# Fitting a minibinder to a nuclear transport factor 2 family protein

A phenylalanine sits on a loop of the target, offering a broad, nonpolar ring to an approaching helix. The target is a nuclear transport factor 2 family protein from Chitinibacteraceae, possibly a single domain of it, and the binder was a 76-residue helical miniprotein.

Target sequence: MRLTSFVLPFLFTLGMLPALPAQAEISRSDAIAAYLQAWAEKSPAKRQQLLEKAVTEQVQFHDAFSTTRSRKEMDAMIVSTQAQFPGLRGEMVGRLREAGNAALFEWKLYGAEGQTLFFGVDAVSFADDGRLQRIEGFIDTRLQ

Starting binder: MKELFKALMKVVKEAPKKGQSIEEAMEQAKKVKDDFVKNNGFSDSEKRTAEEILLAILNLIKIVLKRAKRRRRRRR

Predicted starting complex, target first:
């Protein structure tokens, strides 16, 4: 009586509905690469194109400094961060670790002279088309 | 949290100009965080976030001051 978990059977519908999620797909790696590149891109038009490629319109972002709830708010957050750290760029470190539509990756942020400013980890989830829909960032505070 | 981070970044940027040791700059950063937490009445959760921010800043202080020391030696 309290069994709620169940599996709906798959119904095969022959041929008809095109798989909506098959449209404009991006690989998860390419979405993350575009996202990280957006943090280094100063041109508003190019940065916005990178974000359109990388994240959904209503992407949710949280870290210790900011919460944003859309691609537009994320763009503004990136611009503000670039102003504080001229020459900022980020890169993924190691491999993407995936579980279902969720994943974990480590990153480093570098300043203009190539020095590591911050090191951390993001926990993310992907929409069906491969774009990031949720990002939670955590700065790693272990001594290097 | 943005205002705390900005205050702590002032400590980072000023430390090499003042010739502070790593220990002096780290102690100043701790005091700035503690004063900010007290003056703004942070919840327990906000105190934990402020501590994470402080720890990231302490690492940055070490990077900045070690680099400033190498630059002075190279000029000699």

Every structure and binding effect described here was computed, and none was measured. Each variant was made by swapping binder residues in the best design so far and was then compared with that design. The starting binder could not be placed reliably on the target.

## A56I

Set against the starting binder, A56I was predicted to bind better, and it was kept. A definite pose emerged, with I56 in binder helix 3 nestled against target F65, F118 and I139. The larger, branched side chain probably filled a hydrophobic space that alanine's methyl group could not.

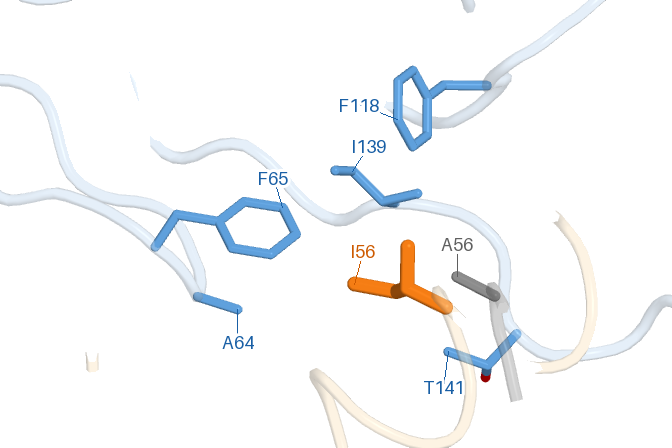
A56I near target A64, F65, F118, I139 and T141, with the old side chain gray, the new one orange and target residues blue. Each close-up shows one of several predicted models, with close polar atoms joined by dashes; the text follows the consensus of the predictions, so the two can differ.

## K13S/E52N

With K13S/E52N in place, the binder was predicted to fall far behind the best design so far. K13 in helix 1 had hydrogen-bonded to target Q84, while E52 in helix 3 had grazed target A64, I139 and T141. The variant had no dependable pose and was dropped. Serine may have been too short to reach that glutamine, but either swap could have been responsible.

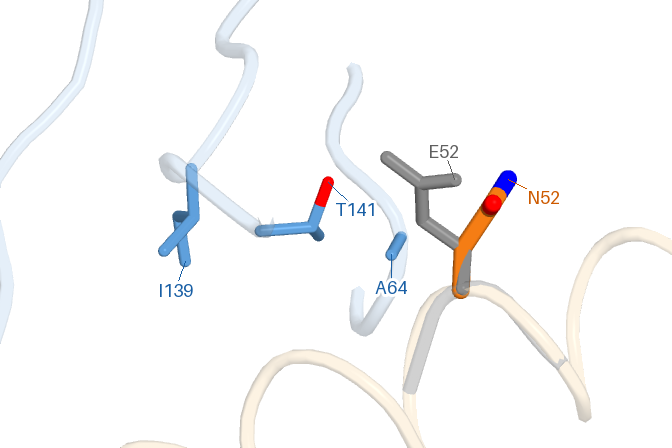
E52N laid onto the earlier pose, beside target A64, I139 and T141.

## F5L/R67L

F5L/R67L was computed to enhance affinity and was carried forward. In helix 1, F5 had rested against target F65 and F85, and the smaller L5 kept only F65. In helix 3, L67 still touched target E113 but lacked the arginine's salt bridge. Binder K13 also lost its bond to target Q84, and binder T49 left target A64. These losses did not explain the gain.

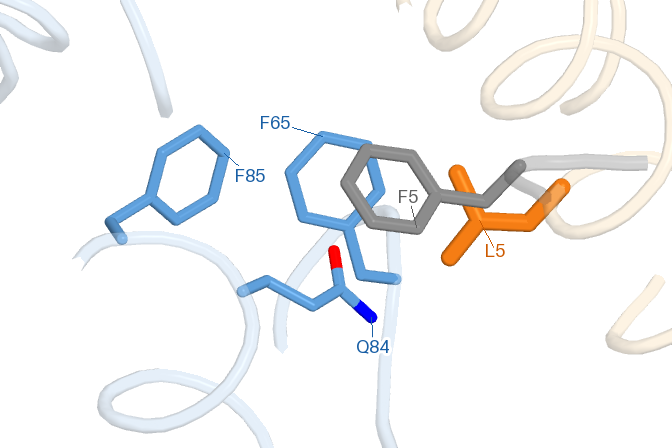
F5L beside target F65, Q84 and F85.

## L55P/L60K

Carrying L55P/L60K, the binder was expected to bind far worse, and the pair was discarded. In helix 3, L55 had leaned on target T141, and L60 on target F85 and L117. No reliable pose remained. Proline disrupts helical hydrogen bonding, and lysine brings a charge to a nonpolar patch, so either could plausibly have done the damage.

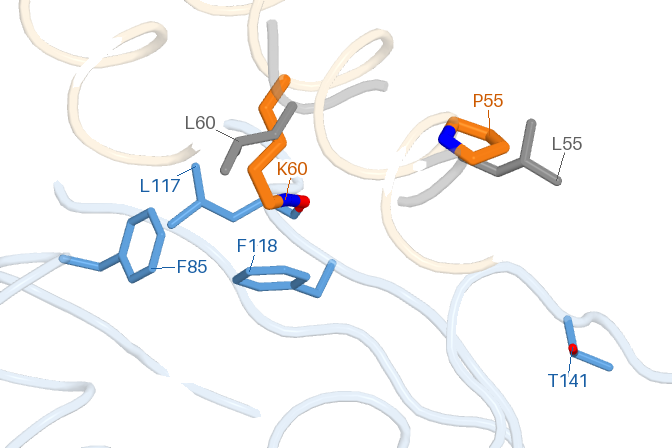
L60K and L55P with target F85, L117, F118 and T141.

## I63N

The short version for I63N was no predicted change, so I63 stayed. In helix 3, the isoleucine had lain against target L117, whereas asparagine hydrogen-bonded to the backbone of target T116. The polar contact apparently made up for the lost packing.

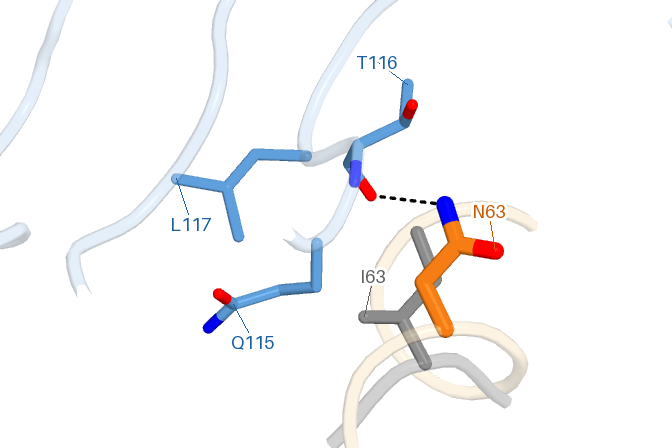
I63N near target Q115, T116 and L117.

## K2M/V64Y

K2M/V64Y outperformed the best design so far in the prediction and replaced it. Neither old residue had held a steady target contact. M2 in helix 1 now lay against target S80 and made a backbone-to-backbone hydrogen bond with target F65, while Y64 in helix 3 brushed target F85 and L117.

Binder M1, M9 and T49 also settled against target F65, Q84 and A64, respectively. Closer seating of the binder's N-terminus may have helped, although neither swap was tested alone.

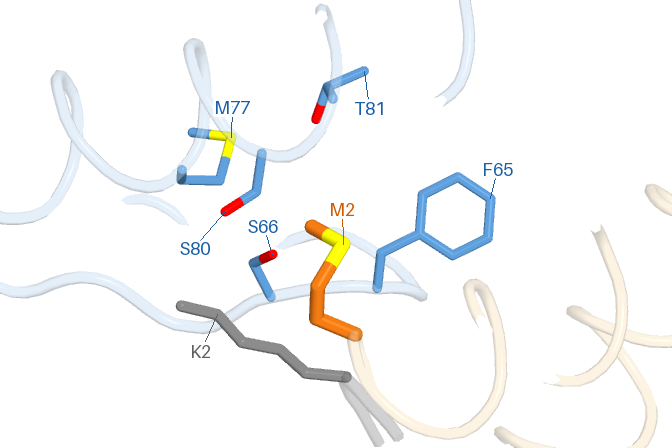
K2M with the old binder laid onto the new pose, near target F65, S66, M77, S80 and T81.

## T49I/L55H/L60K

With T49I/L55H/L60K in helix 3, predicted binding was far poorer, and the swaps were rejected. Binder T49 had contacted target A64, L55 had met target T141, and L60 had sat among target F85, L117 and F118. The variant could not be positioned with confidence. Losing the pose again, this time without proline, cast suspicion on K60, but L55 had also been replaced both times.

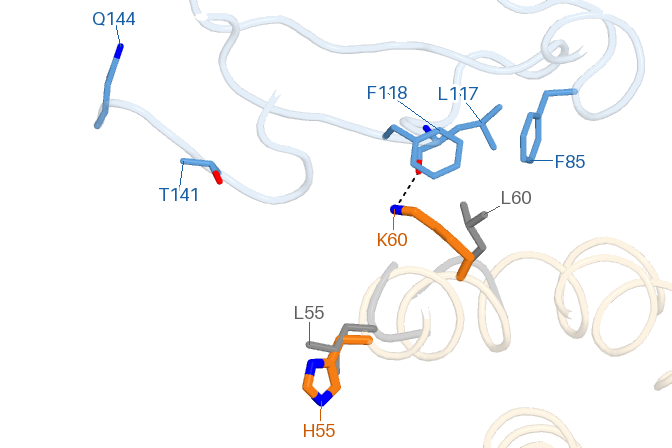
L60K and L55H near target F85, L117, F118, T141 and Q144.

## L58F/K62E

L58F/K62E came out as affinity-neutral in the calculation and was not adopted. Position 58 in helix 3 had no lasting target contact as either residue. Binder K62 had skimmed target L143 and Q144, and E62 rested on L143. The tolerated charge reversal suggested that charge mattered little at this edge.

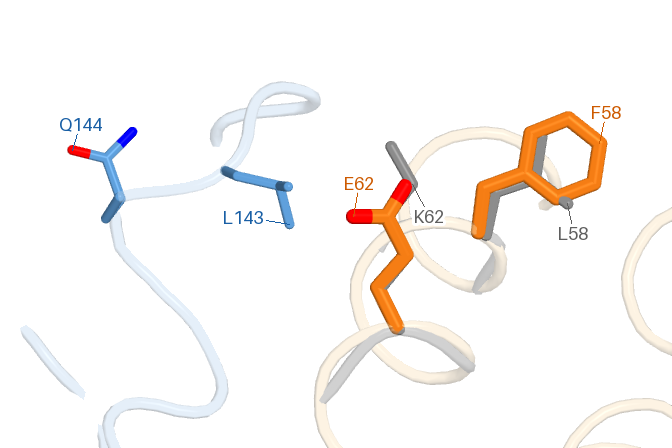
K62E and L58F beside target L143 and Q144.

## K13R/I53V

Carrying K13R/I53V, the binder was modelled to bind better and became the best design so far. K13 in helix 1 had been bonding to the backbone of target Q84, and R13 also hydrogen-bonded to that residue. V53 in helix 3 preserved the isoleucine's contacts with target A64 and F65.

Binder M1 gained target A64 and binder L5 gained target F85, while binder M9 left target Q84. Arginine's reach or valine's smaller bulk may have allowed a snugger fit.

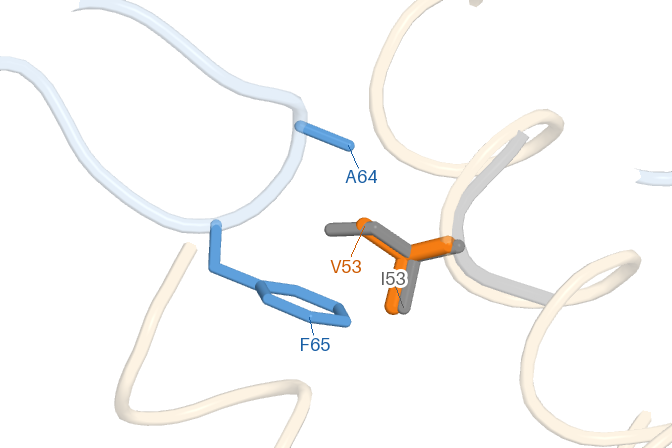
I53V beside target A64 and F65.

## L5Q/N59F/L67M

The forecast for L5Q/N59F/L67M was far worse binding, and it was set aside. Binder L5 had touched target F65 and F85, and binder L67 had touched target Q115. N59 in helix 3 had bonded to the backbone of target R142 and lain against target L143. No trustworthy pose survived. Glutamine put a polar group beside aromatic rings, and phenylalanine could not supply asparagine's side-chain hydrogen bond, so either change may have hurt.

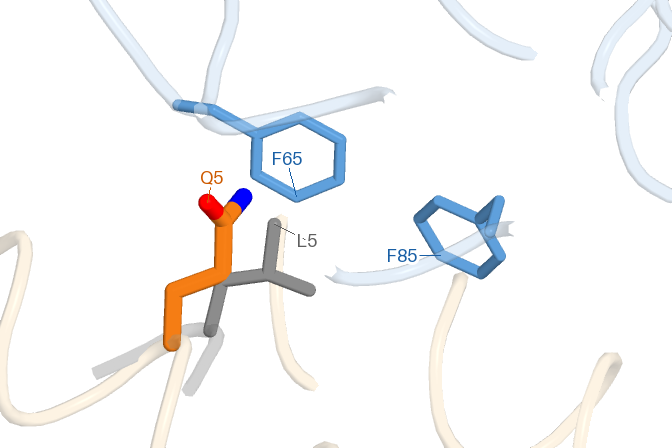
L5Q laid onto the earlier pose, beside target F65 and F85.

## R71N

In predicted binding, R71N matched the best design so far, which was retained. Late in helix 3, the arginine's salt bridge with target E113 became a hydrogen bond from asparagine. A neutral polar partner seemed sufficient there.

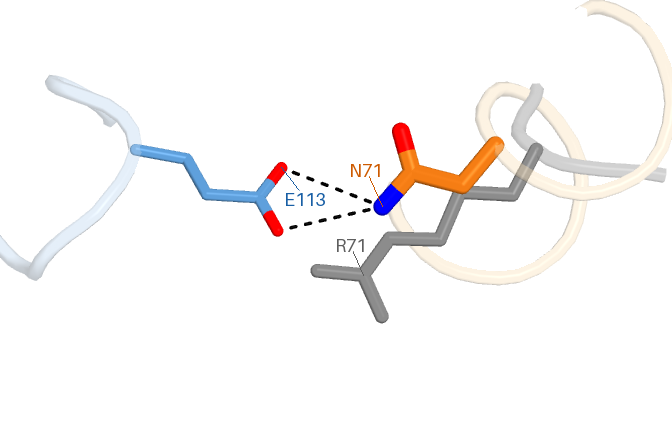
R71N beside target E113.

## S43T/R71K

With S43T/R71K in place, the binder was predicted to perform about the same, and neither swap was kept. Binder loop position 43 made no persistent target contact before or after. K71 maintained the salt bridge to target E113, as its positive charge would suggest.

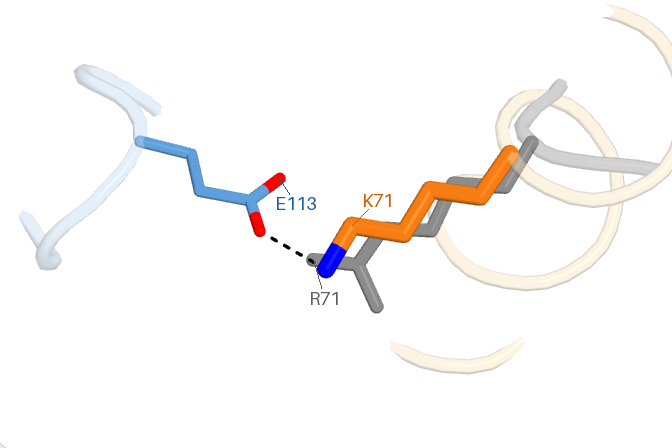
R71K beside target E113.

## M1L/R71K

M1L/R71K was computed to reduce affinity and was turned down. At the binder's N-terminus, M1 had covered target A64 and F65. L1 kept F65 and bonded to its backbone but lost A64, while binder K71 still paired with target E113. Binder N59 lost its packing on target L143, and binder K62 lost a bond to the backbone of target Q144.

Because R71K had appeared harmless in the previous variant, M1L was the likelier cause. Flexible, unbranched methionine may have fitted the loop better.

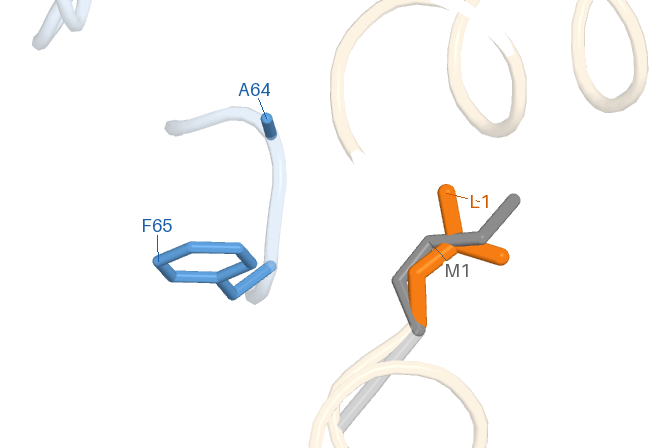
M1L near target A64 and F65.

## E52D/Y64W

Carrying E52D/Y64W in helix 3, the binder was expected to bind far worse, so the pair was abandoned. E52 had just reached target A64 and T141, and D52 pressed on T141. Binder Y64 had rested on target L117, and W64 added target F85. Binder I56 gained target T141, but binder I63 lost target L117.

The contacts did not account for so large a drop. Tryptophan may have crowded its neighbor, though shortening E52 could also have mattered.

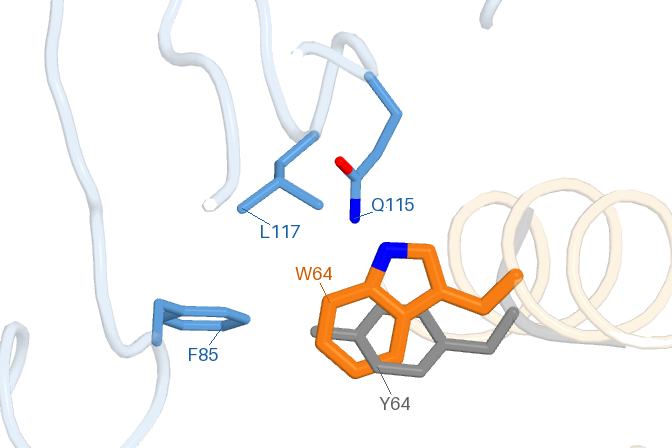
Y64W near target F85, Q115 and L117.

## L58I/R71Q

In brief, L58I/R71Q was predicted to change little and was not taken up. Binder L58 had grazed target L143, and I58 had no stable contact. Binder Q71 replaced the salt bridge to target E113 with a hydrogen bond, much as asparagine had. Binder L5 slipped from target F85, and binder K62 lost its bond to the backbone of target Q144, at no evident net cost.

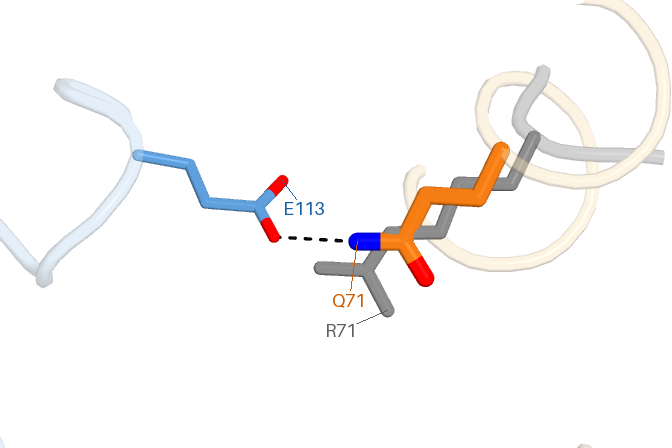
R71Q beside target E113.

## K6A/P16A/L58K

Against the best design so far, K6A/P16A/L58K was predicted to bind better, and it was kept. In helix 1, K6 had lain against target Q84, which A6 only brushed, and position 16 had no regular target contact either way. K58 in helix 3 gave up the leucine's faint touch on target L143. Binder N59 gained a hydrogen bond to the backbone of target D140.

The benefit may have been indirect, since alanine favors helices and lysine suits exposed surfaces, but no single swap could be credited.

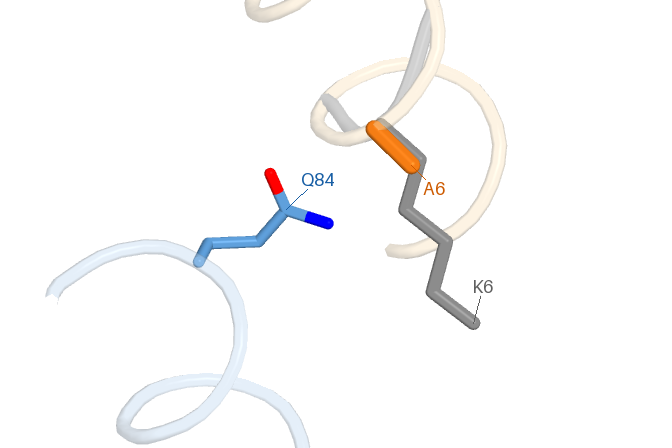
K6A beside target Q84.

## The resulting design

This last variant was the best overall, with a confidently modelled interface and far better predicted binding than the start. It carried K2M/F5L/K6A/K13R/P16A/I53V/A56I/L58K/V64Y/R67L.

Final binder: MMELLAALMKVVREAAKKGQSIEEAMEQAKKVKDDFVKNNGFSDSEKRTAEEVLLIIKNLIKIYLKLAKRRRRRRR

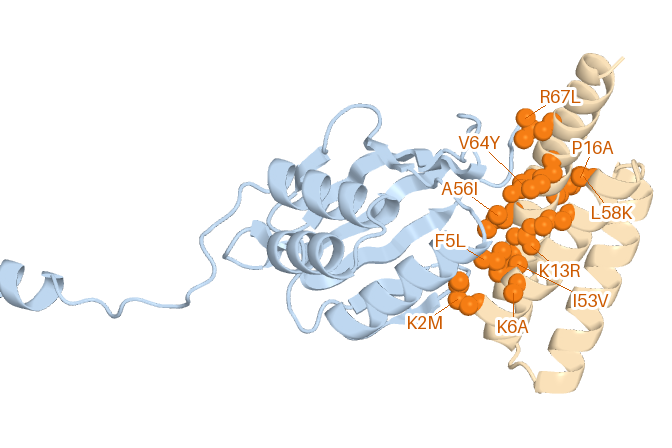
The whole final complex, with the target pale blue, the binder pale orange and side chains that differ from the start as orange spheres.

## What this target wants

The predictions favored a hydrophobic center. The clearest case was binder I56 against target F65, F118 and I139, the only improvement made by a lone swap. Binder L60 covered target F85, L117 and F118, with binder L55 on target T141. The binder's M1, M2, L5, M9 and V53 supplied further nonpolar side chains around target A64, F65, S80 and F85.

At the margins, the predictions favored hydrogen bonding: binder R13 to target Q84, and binder N59 to the backbone of target D140 and L143. Binder position 71 accepted each polar partner tried for target E113, charged or neutral, and position 63 tolerated asparagine.

The predictions disfavored variants with lysine at binder position 60, proline or histidine at 55, a shorter side chain at 52, L5Q with N59F, serine at 13, tryptophan at 64 or leucine at 1. All of these came in combinations, so they mark risks without establishing individual causes.